Mutating a minibinder against an RES domain-containing protein

The target was an RES domain-containing protein from the PVC group.

Target sequence: MPTAWRLVHKKYMHSAFSGQGARLAGGRWNAEGHAVVYTAGSLSLALLEIIVHLEFKEALKLYKAIPVDIPDSLLQSIDPAKLPDGWSASPPQPCTQFIGNCWMERLSTVALRVPSAIVPNESNYLLNPAHPEFSQIKVGEPIDLPVDPRVLERLA

Starting binder: MTEEQRKRLLEVLEKVGVYEEDYEKVEKVFDYYADEIDDMDDIEMLALLGDVLFENQISIDFEKR

Here is the predicted structure of the unmutated complex.
Amino acid sequence: MPTAWRLVHKKYMHSAFSGQGARLAGGRWNAEGHAVVYTAGSLSLALLEIIVHLEFKEALKLYKAIPVDIPDSLLQSIDPAKLPDGWSASPPQPCTQFIGNCWMERLSTVALRVPSAIVPNESNYLLNPAHPEFSQIKVGEPIDLPVDPRVLERLA
Amino acid sequence: MTEEQRKRLLEVLEKVGVYEEDYEKVEKVFDYYADEIDDMDDIEMLALLGDVLFENQISIDFEKR
Repeated sequence: MPTAWRLVHKKYMHSAFSGQGARLAGGRWNAEGHAVVYTAGSLSLALLEIIVHLEFKEALKLYKAIPVDIPDSLLQSIDPAKLPDGWSASPPQPCTQFIGNCWMERLSTVALRVPSAIVPNESNYLLNPAHPEFSQIKVGEPIDLPVDPRVLERLA
Repeated sequence: MTEEQRKRLLEVLEKVGVYEEDYEKVEKVFDYYADEIDDMDDIEMLALLGDVLFENQISIDFEKR
């Protein structure tokens, strides 16, 4: 049962699992129109995914980290070796969006394990809030984002 | 969002290095959330932006930073 992490602005915890941002603007694994929640496979990966875009340590203090436990029976995995070259390019590519759309439309599992575009040896987890068994995802207590001050000193 | 908030957001997007072709995507998501935060300061805007960039897998131009 993997634990994944949703980092969210503390004022928006009530909608942390709505998937509305992804529905409105799309993402790497979904086209516009599909609600999906993006979570990271570890707290350190979640932090790294934010830090690559955000160098302001005061903004990091506004985050909550929400752990979720994903039952193995509700989880499917993408084989990274079967992804085409360039799948991790920017902007997101149609190939990965097609994969995520098909997974969501089939309602096969609540969660899909995908490789991280930033650290491909590690995984992110997509959650489908429209799946009938979505409530079986166990949402844990939010915590403050733990960032060692020495890490913050290295940010520009 | 108000016109002032939108102007401030666009200034932040430029400083962070978001590509102009993605401005509309970011604005769309911010409009969805803006009704819940009327007086968003720059730090709160950056925190929400970080979430939006990850959730929507939006890239930045590191050469502009």

All structures here were computed, so every effect on binding is a prediction rather than a measurement.

1. The first candidate combined Y33F, E36M, E55D and N56I. In binder helix 2, Tyr33 and Glu36 lay against target Tyr12, with Glu36 also hydrogen-bonding to target His14. In helix 3, Glu55 touched target Gly21 and Ala22, and Asn56 bonded to the backbone of target Gly21 and Gly26. The set was predicted to be strongly damaging. Asp55 formed a salt bridge with target Arg6, but the bonds to His14 and the glycines disappeared. Isoleucine has no polar side-chain group to offer exposed backbone, which may have contributed.

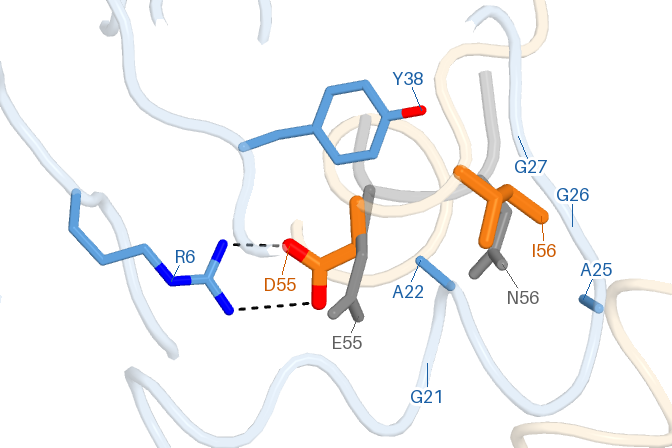
N56I and E55D near target Arg6, Gly21 and Gly26, with old side chains gray, new ones orange and target residues blue. Here and below, any dashes link polar atoms that lie close in one sampled model; the text goes by what most predictions agree on, which may be fewer bonds.

2. V16S changed a helix 1 valine that grazed target His53, and Q57H changed a loop glutamine that touched target Gly27 and hydrogen-bonded to target Arg28. The pair was predicted to stabilize the complex and became the running best. In a shifted pose, His57 kept those neighbors, added target Tyr38 and bonded to the Arg28 backbone. A compact polar ring plausibly suited this spot, although neither mutation was tested alone.

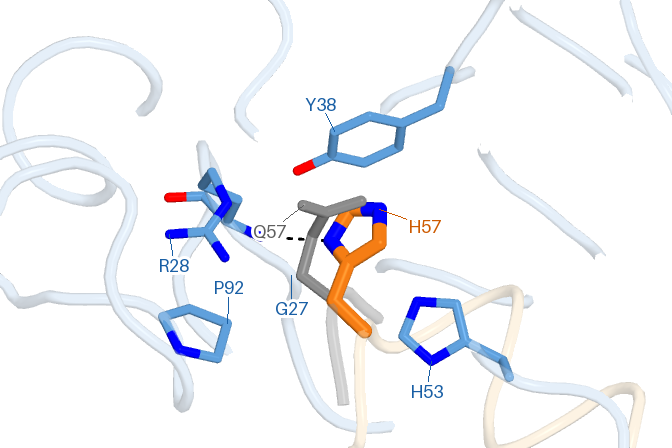
Q57H with target Gly27, Arg28 and Tyr38.

3. K28V and E55L replaced charged residues in helices 2 and 3. In the running best, binder Lys28 formed a salt bridge with target Glu32, and binder Glu55 with target Arg6. This candidate was predicted to destabilize the complex greatly. The binder moved, leaving Val28 just within reach of target Leu24 and Leu55 against target Leu7 and Ile50. The hydrophobic contacts apparently could not replace the charge pairs.

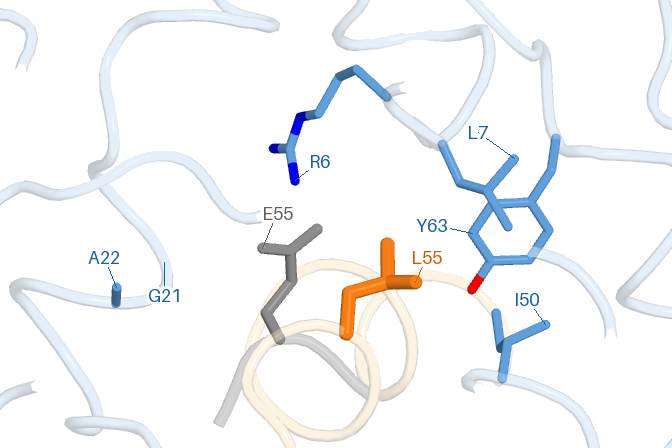
E55L among target Arg6, Leu7 and Ile50.

4. Next came K28L, at the lysine paired with target Glu32, and H57Y, at the histidine resting on target Gly27, Arg28 and Tyr38. Together they were predicted to be severely damaging. The binder could not be placed reliably, so a lost charge pair and an oversized ring remained only possible explanations.

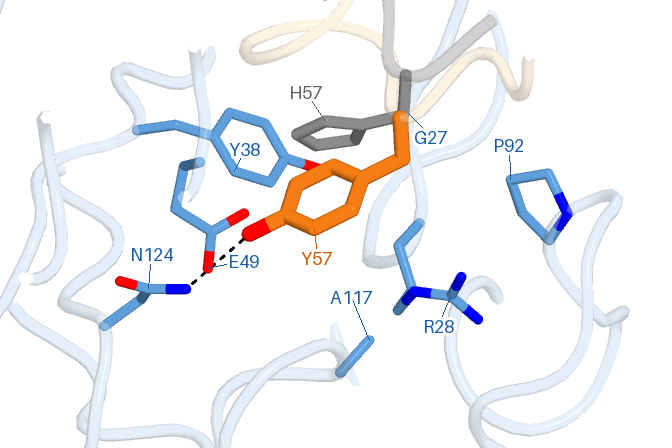
H57Y beside target Gly27, Arg28, Tyr38 and Pro92.

5. S16K altered a serine that skimmed target Glu55. F54Y added a hydroxyl to a helix 3 phenylalanine nestled among target Leu7, Glu49, Ile50, His53 and Tyr63. The candidate was predicted to be damaging. Lys16 reached target Phe56, but Tyr54 no longer touched Leu7 or Tyr63. The hydroxyl may have fitted poorly in this largely hydrophobic pocket.

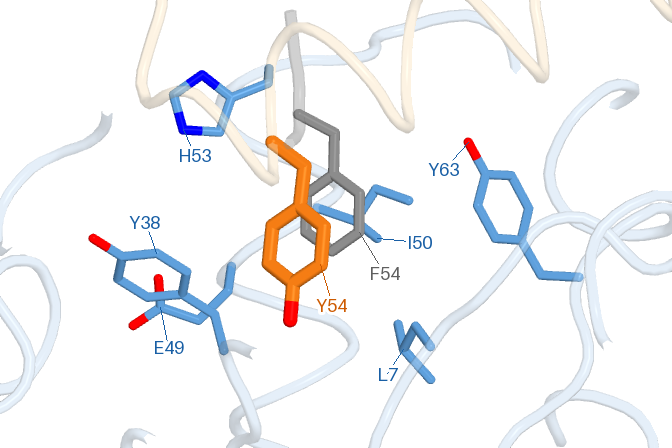
F54Y surrounded by target Leu7, Ile50, His53 and Tyr63.

6. K15E reversed the charge of a helix 1 residue that had no persistent contact with the target. It was predicted to be tolerated, with no clear gain, and was not kept. Glu15 also found no steady partner, suggesting that charge here mattered little in this design.

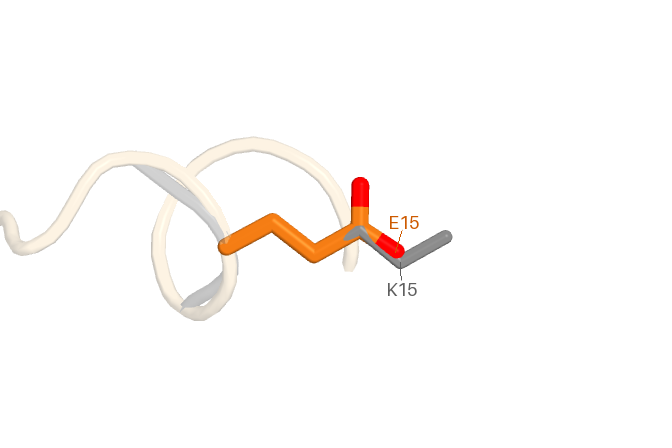
K15E, with no target residue near enough to draw.

7. D51Y replaced a helix 3 aspartate that touched target Tyr12 and hydrogen-bonded to target Tyr63, while H57N removed the ring lying on target Gly27, Arg28 and Tyr38. The mutations were predicted to destabilize the complex substantially. Tyr51 contacted target Arg6, Val8, His9 and Tyr63, while Asn57 held target Arg28 and reached Pro92 but lost Gly27 and Tyr38. The pose shifted too, perhaps to accommodate the bulky tyrosine.

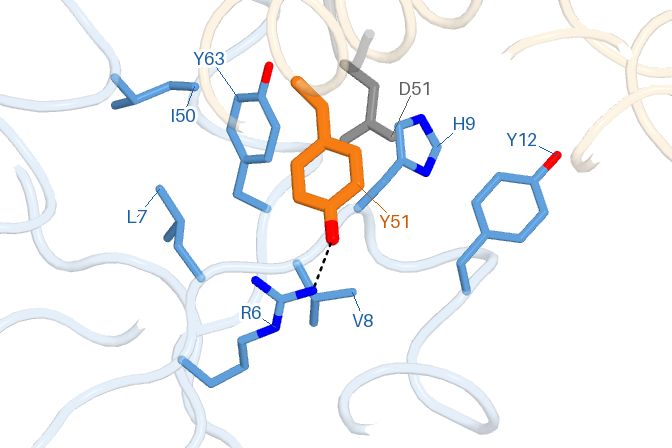
D51Y near target Arg6, Val8, His9 and Tyr63.

8. K25H changed a helix 2 lysine resting on target Ala25, and L46M changed a helix 3 leucine that brushed target Glu55 and Phe56. This pairing was predicted to be highly damaging. His25 still touched Ala25 and Met46 settled against Phe56, so the contacts did not explain the result.

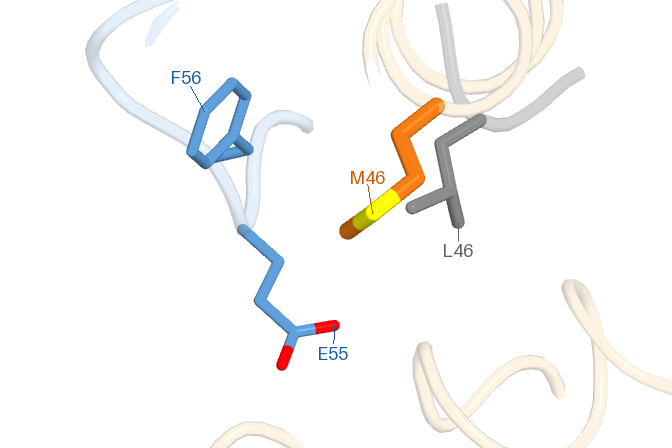
L46M next to target Glu55 and Phe56.

9. This candidate carried K28P, D51R, F54W and N56R. Binder Lys28 had paired with target Glu32, Asp51 had bonded to target Tyr63, Phe54 had filled the pocket by target Ile50, and Asn56 had bonded to target Gly21 and Gly26. The combination was predicted to be very damaging, and no dependable bound arrangement emerged. Proline could have disrupted helix 2, and the larger side chains could have crowded the interface.

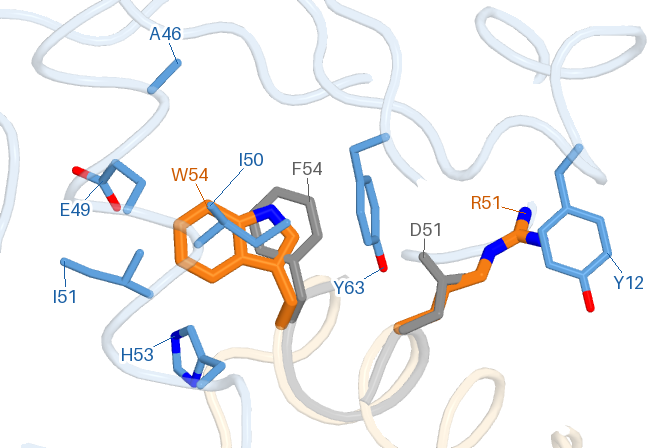
F54W and D51R laid onto the earlier design's pose, near target Tyr12, Ile50, His53 and Tyr63.

10. S16M and L46Y changed residues in light contact with target Glu55 and, for Leu46, target Phe56. With them came D51E, at the aspartate bonded to target Tyr63, and F54M, in the pocket by target Ile50. The set was predicted to be advantageous and became the running best. Met16 lay across target Leu54, Glu55 and Phe56, and Tyr46 also met Phe56. Glu51 touched target Val8 and bonded to the backbone of target His9, while Met54 kept the pocket contacts except Tyr63. Fuller coverage of Phe56 and longer reach at position 51 may both have helped, but their shares could not be separated.

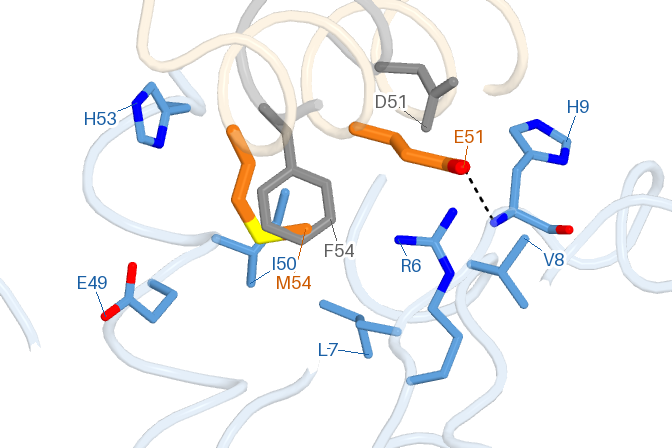
F54M and D51E with target Leu7, Val8, His9, Ile50 and His53.

11. E55K reversed the binder charge facing target Arg6, and N56G removed the amide bonded to the backbone of target Gly21 and Gly26. The pair was predicted to destabilize the complex severely. No trustworthy pose was obtained. Repulsion from Arg6, missing hydrogen bonds and glycine's tendency to loosen helices were all plausible causes.

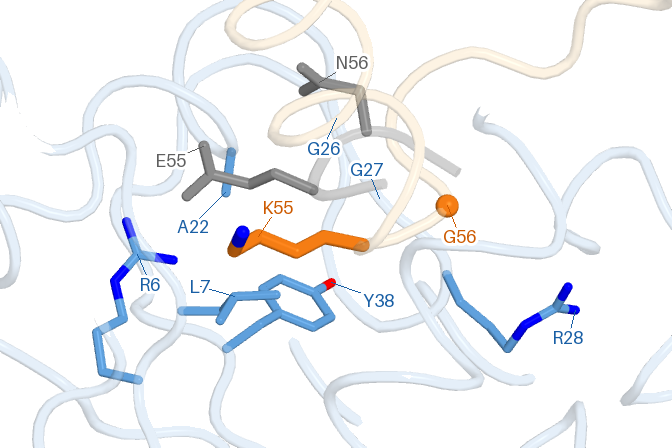
E55K and N56G near target Arg6, Ala22 and Gly26.

12. Y32S, E51M, E55I and I58H came together. Binder Tyr32, in helix 2, had covered target Gln20 and Leu24, Glu51 had bonded to target His9, Glu55 had paired with target Arg6, and loop residue Ile58 had grazed target His53. The candidate was predicted to be strongly damaging. Ser32 scarcely reached Leu24, and His58 had no lasting partner. Met51 touched target Val8, His9 and Tyr63, and Ile55 target Ala22 and Tyr38, but this packing probably could not offset the lost polar bonds and aromatic cover.

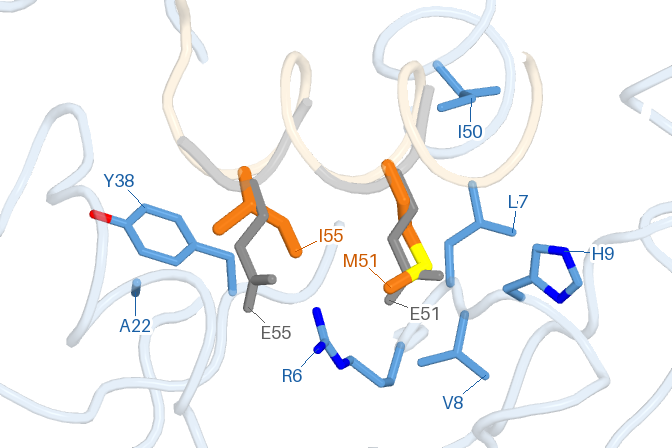
E55I and E51M among target Arg6, Val8, His9, Ala22 and Tyr38.

13. K25S and K28M replaced the lysines contacting target Ala25 and Glu32, alongside E44Q and A47H in helix 3. Binder Glu44 had formed a salt bridge with target Lys11, and Ala47 had sat against target Ala59, Leu62 and Tyr63. These mutations were predicted to destabilize the complex greatly, leaving the binder's placement uncertain. Histidine may have been too large for the alanine's niche, and charges that had supported salt bridges were also gone.

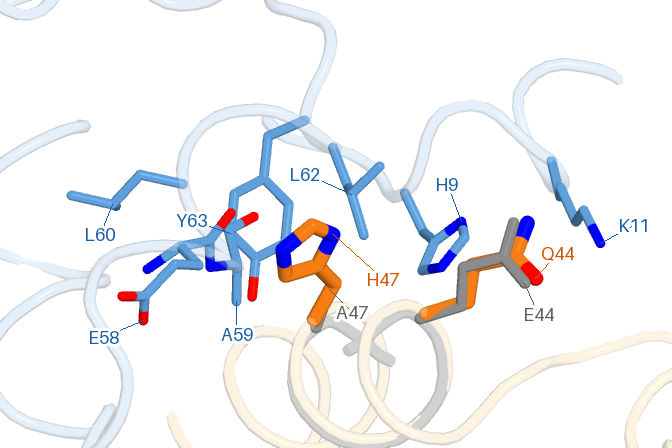
A47H and E44Q laid onto the earlier design's pose, near target Lys11, Ala59, Leu62 and Tyr63.

14. F62Y added a hydroxyl to a ring in the binder's C-terminal loop that leaned on target Val52. The mutation was predicted to be tolerated, and the running best stayed unchanged. Tyr62 only brushed Val52, which suggested that close packing there was not essential.

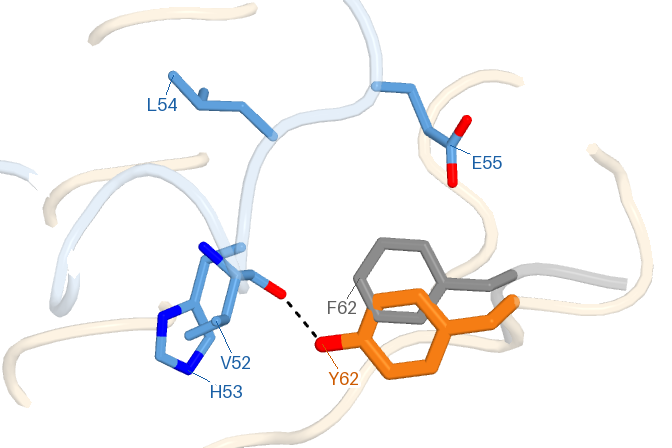
F62Y beside target Val52 and His53.

15. K25Y, E44M, Y46N and E51D changed residues that contacted target Ala25, Lys11, Phe56 and His9, respectively. The candidate was predicted to be highly damaging and gave no reliable pose. Possible costs included losing the charge opposite Lys11, removing the ring over Phe56 and shortening the side chain that reached the His9 backbone.

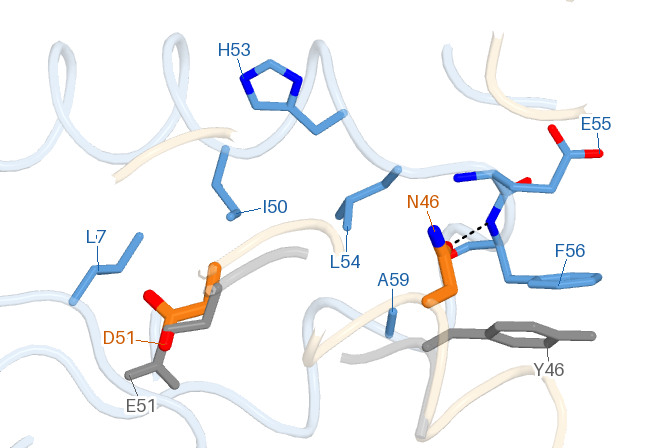
Y46N and E51D near target Leu7, Ile50 and Phe56.

16. K15N, M40W, E44Q and E51N were tried together. Binder Lys15 now rested on target Phe56, loop residue Met40 touched target Tyr12, Glu44 paired with target Lys11, and Glu51 bonded to target His9. The set was predicted to destabilize the complex. Trp40 covered His9 and Tyr12, and Asn51 bonded to the backbone of target Leu7 and His9. However, Gln44 traded the salt bridge for a hydrogen bond, and binder Asn15 and Met16 both lacked contact with Phe56. Those losses may have outweighed the additions.

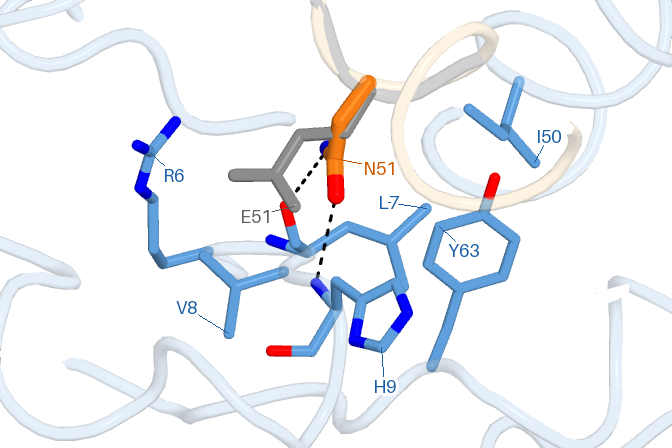
E51N with target Leu7, Val8, His9 and Tyr63.

17. E51Q alone neutralized the glutamate that touched target Val8 and bonded to the backbone of target His9. It was predicted to be advantageous and was kept. Gln51 retained both interactions, so the contacts offered no clear explanation. An amide of the same length may have been easier to bury than a charged carboxylate.

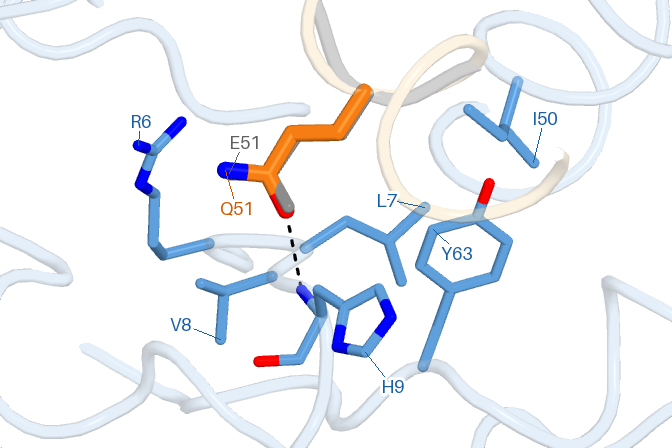
E51Q with target Arg6, Val8 and His9.

Candidate 17 was the best overall. It differed from the start by V16M, L46Y, D51Q, F54M and Q57H, had a confidently modeled interface, and was predicted to form a far more stable complex.

Final binder: MTEEQRKRLLEVLEKMGVYEEDYEKVEKVFDYYADEIDDMDDIEMYALLGQVLMENHISIDFEKR

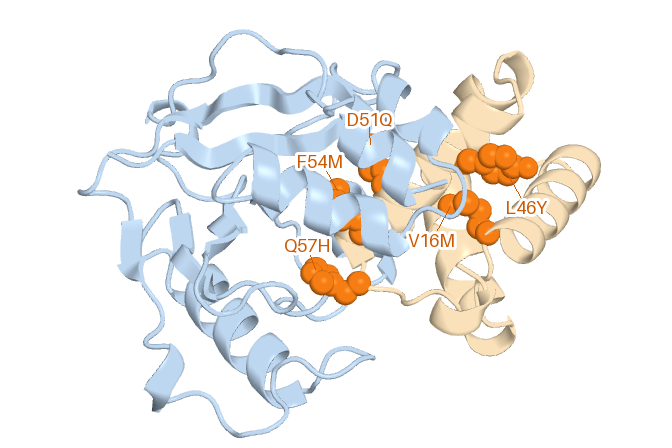
The whole final complex, with the target pale blue, the binder pale orange and side chains that differ from the start as orange spheres.

The predictions favored an interface carried by binder helix 3 and the following loop. Position 51 did best with glutamine reaching the target His9 backbone, the only gain traced to a single mutation. The other preferences were inferred from combined changes. They pointed to methionine at 54 in the pocket of target Leu7, Ile50 and His53, a small residue at 47, and methionine at 16 with tyrosine at 46 over target Phe56.

Among polar contacts, the predictions favored binder Glu55 opposite target Arg6, binder Glu44 opposite target Lys11, and binder Lys28 opposite target Glu32. Binder Asn56 and His57 suited the backbone of the target's glycine-rich stretch, while binder Lys25 and Tyr32 were best left against target Ala25 and Leu24.

The models disfavored candidates that exchanged those charge pairs or hydrogen bonds for hydrophobic contact, put bulkier rings at binder positions 47, 51, 54 or 57, or introduced proline or glycine into the interface helices.